# Fitting a nanobody to a DUF433 domain-containing protein

The surface this nanobody covers on its target, a DUF433 domain-containing protein, is mostly helical. It includes a patch of tyrosine, methionine and leucine, nearby loops bearing polar side chains, and a helical stretch rich in charged residues.

Target sequence: MSAPAIAGYRYITSVPEISGGRPIIRGTRTPVKTIVGYYKMGLSVEEILEGLPHLTPAQVYEALSYYHDHQAEIERDIEESRVERLIERYGLEVTADGRIVAQEDRES

Starting nanobody: QLQLVESGGGLVQAGGSLRLSCTASGFTFYMGWFRQGPGKEREFVASIDALGFDINYADSVKGRFTISRDNAKNTLYLQMNSLKSEDTAVYYCAASRVYLDEPMTYESDFSYWGKGTRVTVSS

In silico complex, binder last:
Amino acid sequence: MSAPAIAGYRYITSVPEISGGRPIIRGTRTPVKTIVGYYKMGLSVEEILEGLPHLTPAQVYEALSYYHDHQAEIERDIEESRVERLIERYGLEVTADGRIVAQEDRES
Amino acid sequence: QLQLVESGGGLVQAGGSLRLSCTASGFTFYMGWFRQGPGKEREFVASIDALGFDINYADSVKGRFTISRDNAKNTLYLQMNSLKSEDTAVYYCAASRVYLDEPMTYESDFSYWGKGTRVTVSS
């Protein structure tokens, strides 16, 4: 059974095990941040649907509607995804107070 | 018909570095690198979606290889550091015009392939 949709939306939900609980398209693993990422790259909805053929136009438009009403949340999700990649690539660590440090700065 | 052209292969000493490039003739939602060593089956190396949100590495290359892409140039990169003789292979660029809901790490996930570029790591 798919998780219930977020109030006010038909296709948007959050599942802790998927994308760290970030908003996703209900019944899929596709995060809203991913659809928004392609939108911000300048792809049309038609081009997005060509690349994400498991989605419908209604799902994509609602993800964009969600974004416009929750811009700070989704832009944070996008930025966090970029930071997570940098942390993994360079062997960085996030301290308890939220600073990002190199592994060499850690106590042995 | 999407075309993929690899470059940057060559001969390098163990411990050295190489950077492979793959230029695509158009935009792709997902790209990857595979390799085939002498007498071996082709194996997954690394993959990346167009946003850089879904990046995967084979265990044998983690920490040594970095996949990246430049969408403005339709170009995929593989930075290979700390090369070992076991990295000797023909490296193939692969691409998909679609991105499904899960990591794409199998040959069957990719519909378009380059001809490959040879990397030889001497000891």
């Amino acid at each position: 059974m798919s998780a219930p949709a977020i109030a006010g939306y038909r296709y948007i939900t959050s599942v802790p095990e998927i994308s760290g609980g970030r908003p996703i398209i209900r019944g899929t693993r596709t995060p809203v941040k991913t659809i928004v990422g392609y939108y911000k790259m300048g792809l049309s909805v038609e081009e997005i649907l060509e690349g994400l053929p498991h989605l419908t136009p209604a799902q994509v438009y609602e993800a964009l509607s969600y974004y416009h009403d929750h811009q700070a949340e989704i832009e944070r999700d996008i930025e966090e995804s970029r930071v997570e990649r940098l942390i993994e690539r360079y062997g960085l660590e996030v301290t308890a107070d939220g600073r990002i440090v190199a592994q060499e700065d850690r106590e042995s | 018909q999407l075309q993929l052209v690899e470059s940057g292969g060559g001969l390098v000493q163990a411990g050295g570095s190489l950077r492979l490039s793959c230029t695509a003739s158009g935009f792709t939602f997902y790209m990857g690198w595979f390799r085939q060593g002498p007498g071996k089956e082709r194996e997954f190396v690394a993959s990346i979606d167009a946003l850089g949100f879904d990046i995967n590495y084979a265990d044998s290359v983690k920490g040594r290889f970095t996949i990246s892409r430049d969408n403005a140039k339709n170009t995929l990169y593989l930075q290979m550091n700390s090369l070992k003789s076991e990295d000797t292979a023909v490296y193939y660029c692969a691409a998909s015009r679609v991105y499904l809901d899960e990591p794409m790490t199998y040959e069957s996930d990719f519909s378009y392939w380059g001809k490959g570029t040879r990397v030889t790591v001497s000891s």

None of these binders was made or tested, so all structures and outcomes are predictions. Numbering runs sequentially along each chain, without an antibody scheme. Each candidate is built from and compared with the baseline, the best design so far.

## Candidate 1

Problem: Binder F27, in CDR1, rests on target M41, and V98, in CDR3, on target P53. What follows from F27->V with V98->Y?

Solution: A large predicted loss. Y98 still meets P53, but V27 has no steady partner. Valine may be too short to reach M41, though either edit could be responsible.

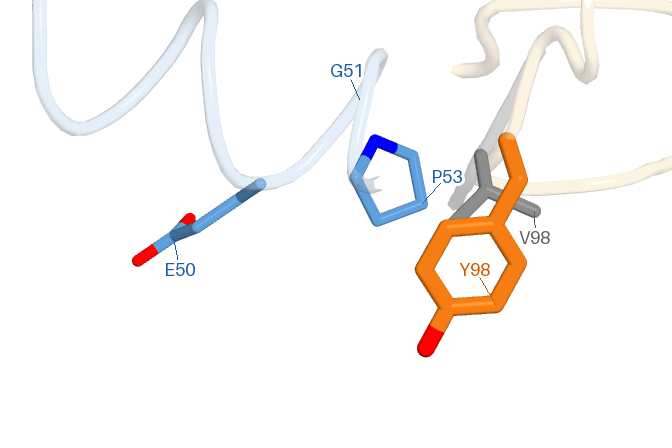
V98->Y near target E50, G51 and P53, with the old side chain gray, the new one orange and target residues blue. Here and below, any dashes link polar atoms that lie close in one sampled model; the description keeps to bonds found in a majority of the models.

## Candidate 2

Problem: In CDR2, L51 lies against target T34, G37, Y38 and M41. How does L51->H fare?

Solution: Computed binding goes down sharply. H51 keeps only G37 and M41, although binder D49 gains a hydrogen bond to Y38. A polar ring probably suits this largely nonpolar patch poorly.

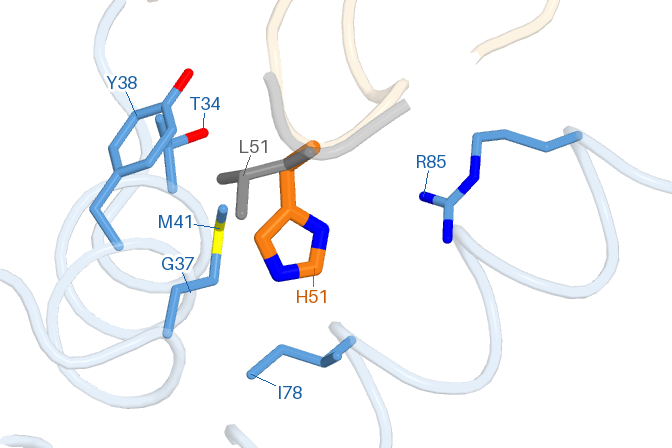
L51->H beside target T34, G37, Y38 and M41.

## Candidate 3

Problem: I55, at the end of CDR2, leans on target R85. What does I55->T do?

Solution: The modelled interface improves, and T55 enters the baseline. It only grazes target E88, but binder D49 and the A50 backbone now hydrogen-bond to target Y38, and binder F29 reaches target L52. The benefit may come indirectly, as the binder resettles.

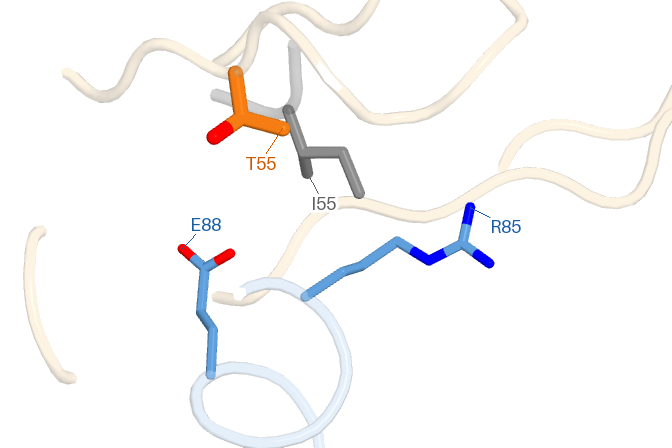
I55->T with target R85 and E88.

## Candidate 4

Problem: In CDR3, Y99 touches target T34 and L52 and bonds backbone to backbone with G51. Binder D101 lies against target T28 and hydrogen-bonds to T30, H54 and the R29 and T30 backbone. What about Y99->W with D101->L?

Solution: The modelled interaction gets weaker. W99 retains only the backbone bond, while L101 touches T30 and H54 without hydrogen bonds. Losing the carboxylate is a plausible cause, but the edits are not separated.

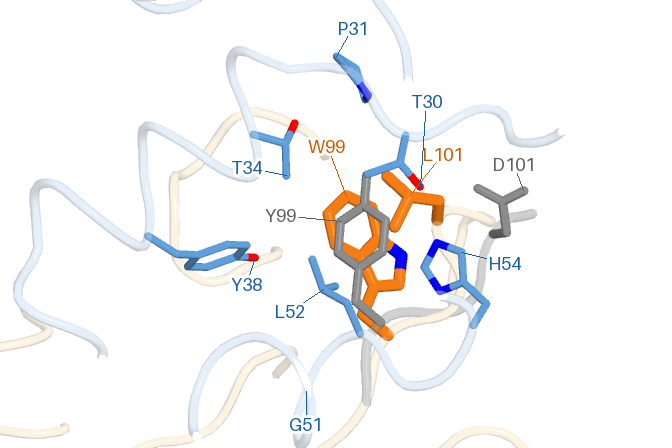
Y99->W and D101->L among target T30, T34, G51, L52 and H54.

## Candidate 5

Problem: With T55 in place, binder L51 still contacts target T34, G37, Y38 and M41. What does L51->H do in this setting?

Solution: The predicted loss is again large. The binder cannot be placed reliably, so there are no new contacts to interpret.

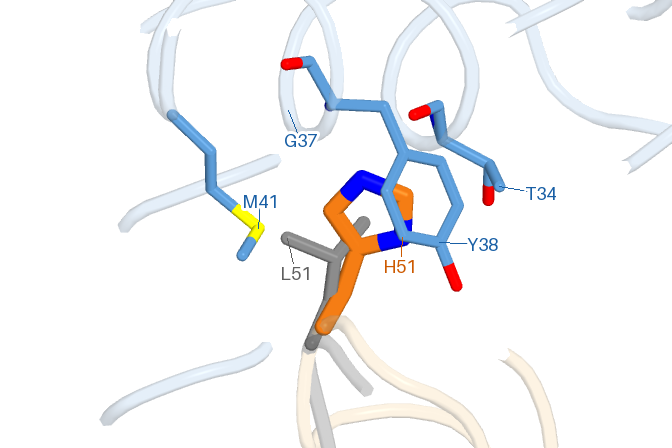
L51->H overlaid on the baseline pose, by target T34, G37, Y38 and M41.

## Candidate 6

Problem: The CDR1 ring of F29 spans target Y38, L43, G51 and L52. What comes of F29->T?

Solution: The modelled interface deteriorates severely, leaving the binder's position uncertain. Threonine is probably too small and polar to cover this hydrophobic surface.

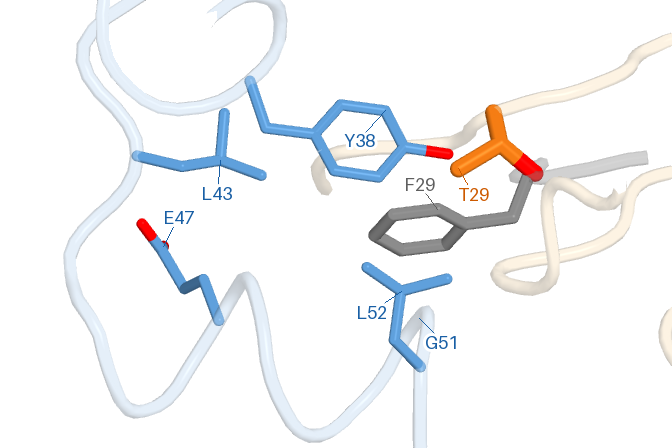
F29->T near target Y38, L43, G51 and L52.

## Candidate 7

Problem: Binder L51 sits on target T34, G37, Y38 and M41, while R97 in CDR3 brushes target G51. How do L51->P and R97->K fare together?

Solution: Computed binding goes up, and both edits carry forward. P51 keeps G37, Y38 and M41, and K97 skims target E50 and G51. Binder A50 and N71 reach M41, and the F29 backbone replaces D49 and A50 in hydrogen-bonding to Y38. Nonpolar proline may stiffen CDR2 helpfully, though neither edit can be credited alone.

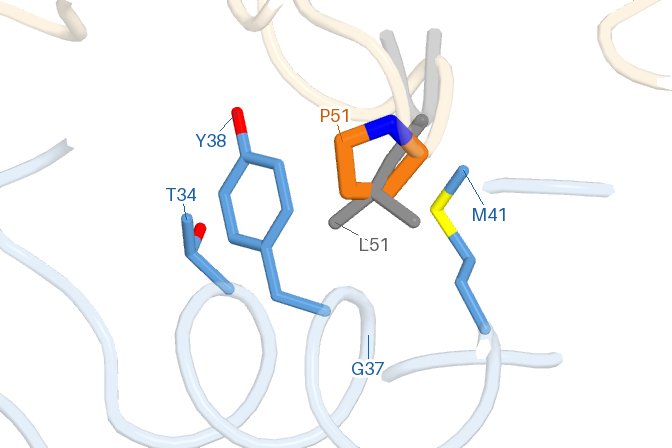
L51->P against target T34, G37, Y38 and M41.

## Candidate 8

Problem: The backbone of G52, in CDR2, hydrogen-bonds to target R85, and binder K97 lightly touches target E50 and G51. What results from G52->Y with K97->R?

Solution: A predicted loss. Y52 lies against R85 without the backbone bond, while R97 makes the same faint contacts as lysine. The loop may need glycine's backbone freedom, although the reversal at 97 could contribute.

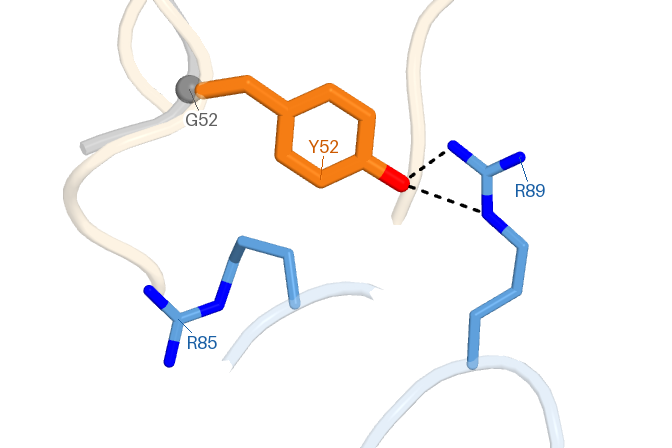
G52->Y with target R85 and R89.

## Candidate 9

Problem: Binder D101 nestles against target T28, hydrogen-bonding with R29, T30 and H54. What is the effect of D101->Y?

Solution: The modelled interaction gets much weaker. Y101 touches target T30 and P31, but the hydrogen bonds vanish. This site appears to need a compact acceptor for its backbone and side-chain donors.

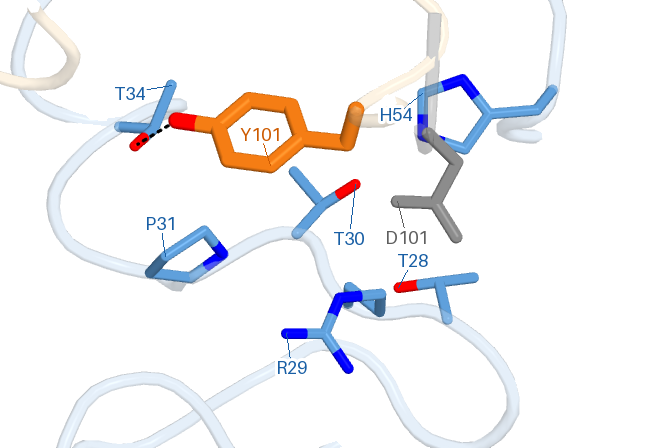
D101->Y beside target T28, R29, T30, P31 and H54.

## Candidate 10

Problem: Binder F29 covers target Y38, L43, G51 and L52, and L100 in CDR3 just reaches target H54. What happens with F29->R and L100->Y?

Solution: Computed binding goes down. Binder R29 keeps Y38 and G51 and bonds to the target E47 backbone, but gives up L43 and L52. Y100 meets target P53. The new contacts may not repay the lost hydrophobic cover, though each edit's share is unknown.

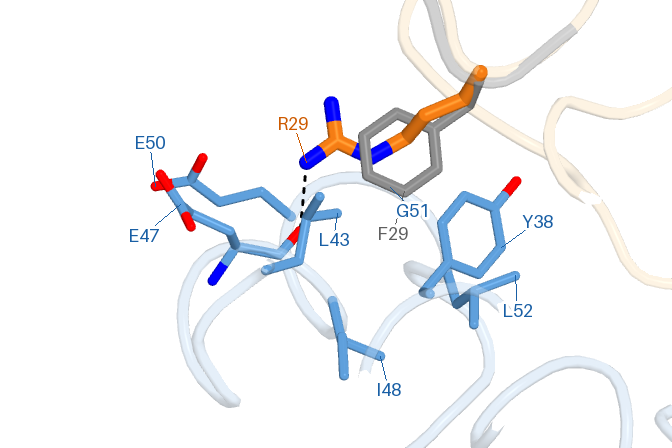
F29->R among target Y38, L43, E47, G51 and L52.

## Candidate 11

Problem: In CDR2, D49 grazes target T34 and Y38, while F53 fits against target K33, T34, G37, I78 and S81. Where do D49->W and F53->I lead?

Solution: To a large predicted loss, with no dependable arrangement of the complex. Added bulk at 49, loss of its charge or removal of the ring at 53 could each be responsible.

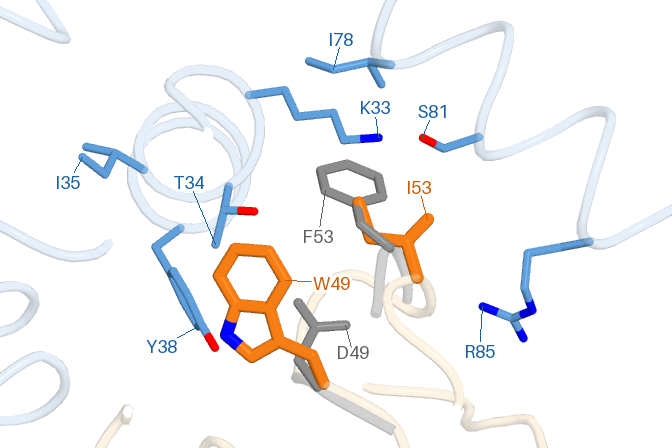
D49->W and F53->I overlaid on the baseline pose, near target K33, T34, Y38, I78 and S81.

## Candidate 12

Problem: Binder Y99 contacts target T34 and L52, with a backbone bond to G51. What does Y99->Q bring?

Solution: The modelled interaction gets stronger, and Q99 joins the baseline. It keeps G51 and L52 and adds a hydrogen bond to target Y38, while binder V98 gains contact with G51. The flexible amide probably reaches the tyrosine hydroxyl more readily than a ring can.

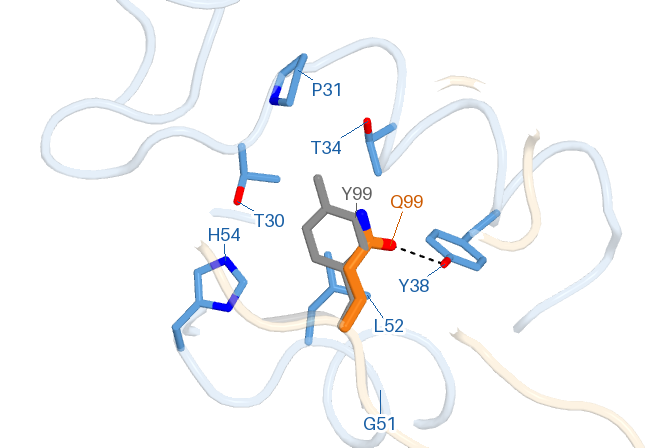
Y99->Q with target T34, Y38, G51 and L52.

## Candidate 13

Problem: Binder G52 meets target R85 through a backbone hydrogen bond. How does G52->E compare?

Solution: The modelled interface deteriorates. E52 keeps that bond and adds a salt bridge to target K33 and a hydrogen bond to T34. However, binder F27 loses target Y38 and L43, and F29 loses target L52. The polar gains seem to cost more valuable CDR1 packing.

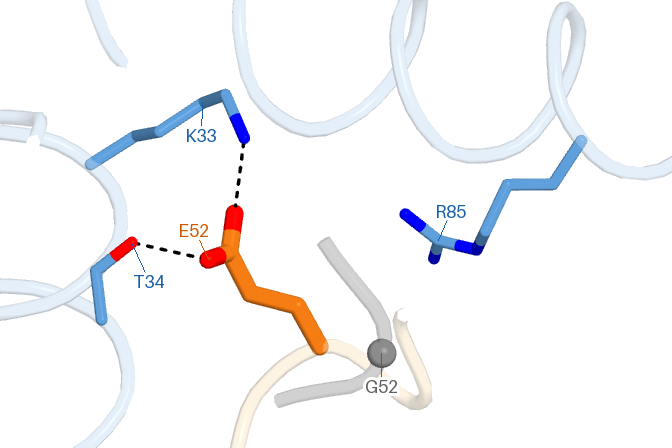
G52->E near target K33, T34 and R85.

## Candidate 14

Problem: Binder L100 makes only glancing contact with target H54. What follows from L100->N?

Solution: Computed binding holds about level, and the baseline keeps L100. N100 is equally peripheral, which probably explains the tolerance. A new salt bridge from binder E102 to target R29 brings no evident benefit.

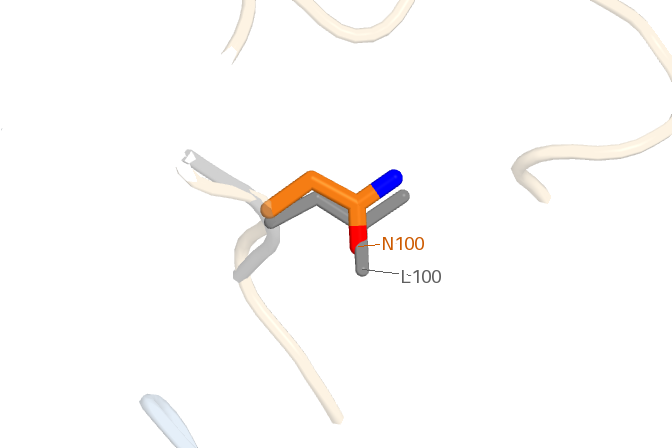
L100->N, with no target residue near enough to draw.

## Candidate 15

Problem: Binder D49 skims target T34 and Y38, and D101 hydrogen-bonds to target R29, T30 and H54. What do D49->V and D101->S do together?

Solution: Computed binding drops steeply. V49 brushes Y38, and S101 has no lasting contact. Serine is probably too short to replace aspartate's network, though losing the acid at 49 may also matter.

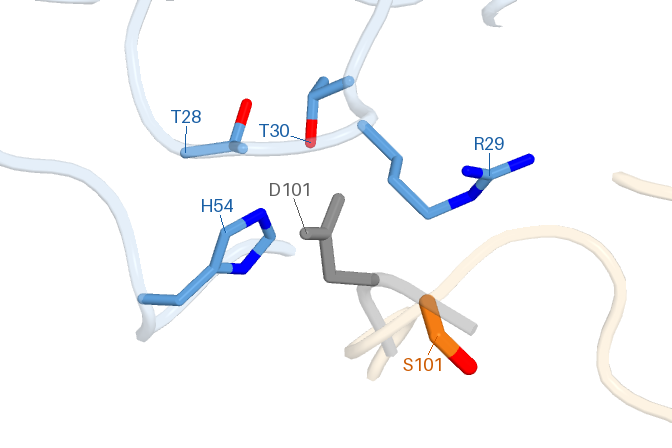
D101->S beside target T28, R29, T30 and H54.

## Candidate 16

Problem: A50, in CDR2, touches target Y38 and M41. How does A50->G fare?

Solution: The modelled interaction is essentially unchanged, so A50 stays. G50 bonds to Y38 through its backbone, and binder D54 forms a salt bridge with target K33. These may offset the missing methyl group.

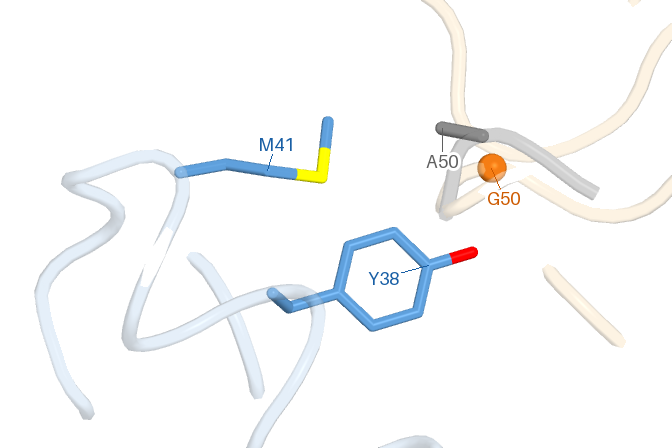
A50->G with target Y38 and M41.

## Candidate 17

Problem: Binder T55 now rests on target R85 and hydrogen-bonds to it. What happens on reverting with T55->I?

Solution: There is no clear predicted gain or loss, and T55 remains. I55 touches R85 without the hydrogen bond. Threonine's earlier advantage apparently depends on the surrounding sequence.

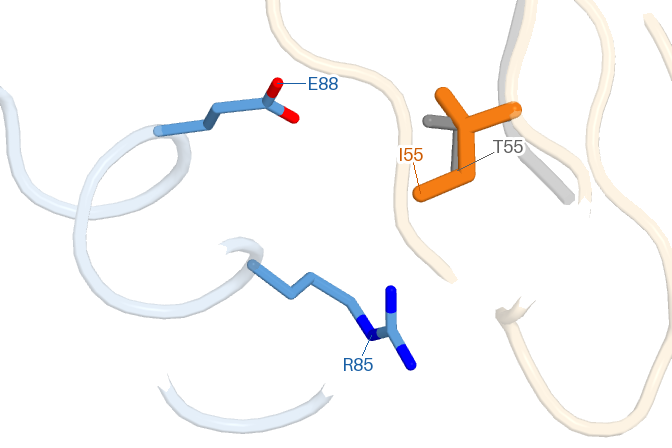
T55->I near target R85 and E88.

## Candidate 18

Problem: Binder D49 lies just within reach of target T34 and Y38. What is the effect of D49->R?

Solution: The modelled interface deteriorates greatly. R49 only brushes target P31, T34 and Y38. Binder F29 and G52 lose their backbone bonds to Y38 and R85 respectively, and A50 leaves target M41. A long, positive side chain may unsettle the neighbouring loops.

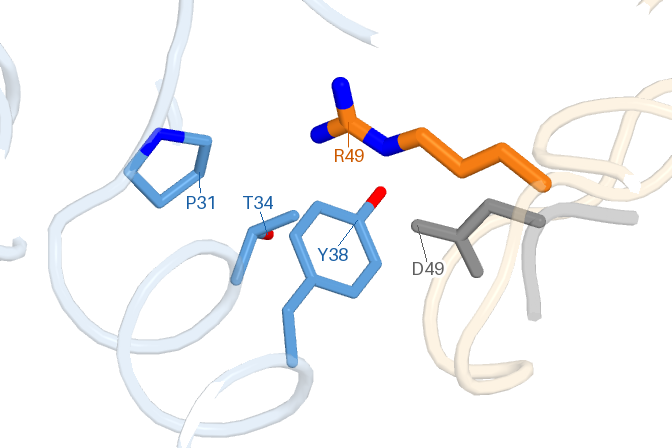
D49->R beside target P31, T34 and Y38.

## Candidate 19

Problem: Starting again from binder D49 and its light contact with target T34 and Y38, what does D49->E do?

Solution: Predicted binding stays about the same, and D49 is retained. E49 grazes the same residues. Binder A50 and G52 lose the contacts they also lose with arginine, so those losses alone cannot explain that result. Negative charge may be what matters here.

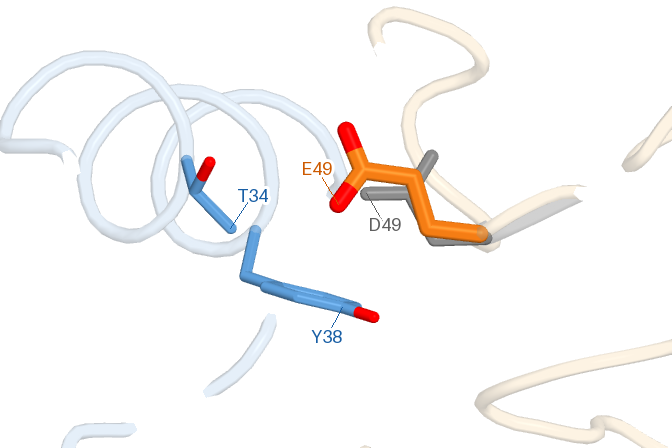
D49->E with target T34 and Y38.

## What this target wants

The best design is candidate 12, which carries L51->P, I55->T, R97->K and Y99->Q. It shows a large predicted gain over the start, and its interface is modelled with confidence.

Final nanobody: QLQLVESGGGLVQAGGSLRLSCTASGFTFYMGWFRQGPGKEREFVASIDAPGFDTNYADSVKGRFTISRDNAKNTLYLQMNSLKSEDTAVYYCAASKVQLDEPMTYESDFSYWGKGTRVTVSS

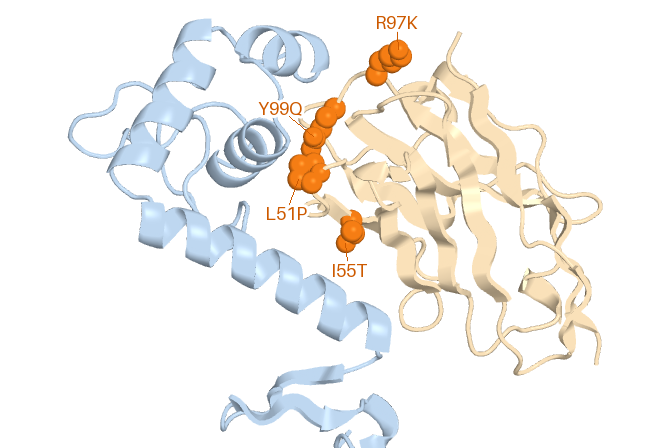
The final complex, with the target pale blue, the binder pale orange and side chains that differ from the start as orange spheres.

The predictions favor nonpolar cover around target Y38, M41, L43 and L52, supplied by the aromatic F27 and F29 and by proline or leucine at binder position 51. Binder F53 bridges the helices bearing K33 and I78, though its contribution is never isolated.

Among polar contacts, they favor aspartate at binder position 101 for target R29, T30 and H54, and glutamine at 99 for target Y38. Glycine is preferred at 52, next to target R85, as is an acidic residue at 49 despite its faint contacts. Binder positions 50, 55 and 100 tolerate some change.

The predictions argue against histidine at 51, threonine at 29, arginine at 49 and replacing G52 or D101. They also caution against buying a new salt bridge or hydrogen bond at the expense of hydrophobic packing.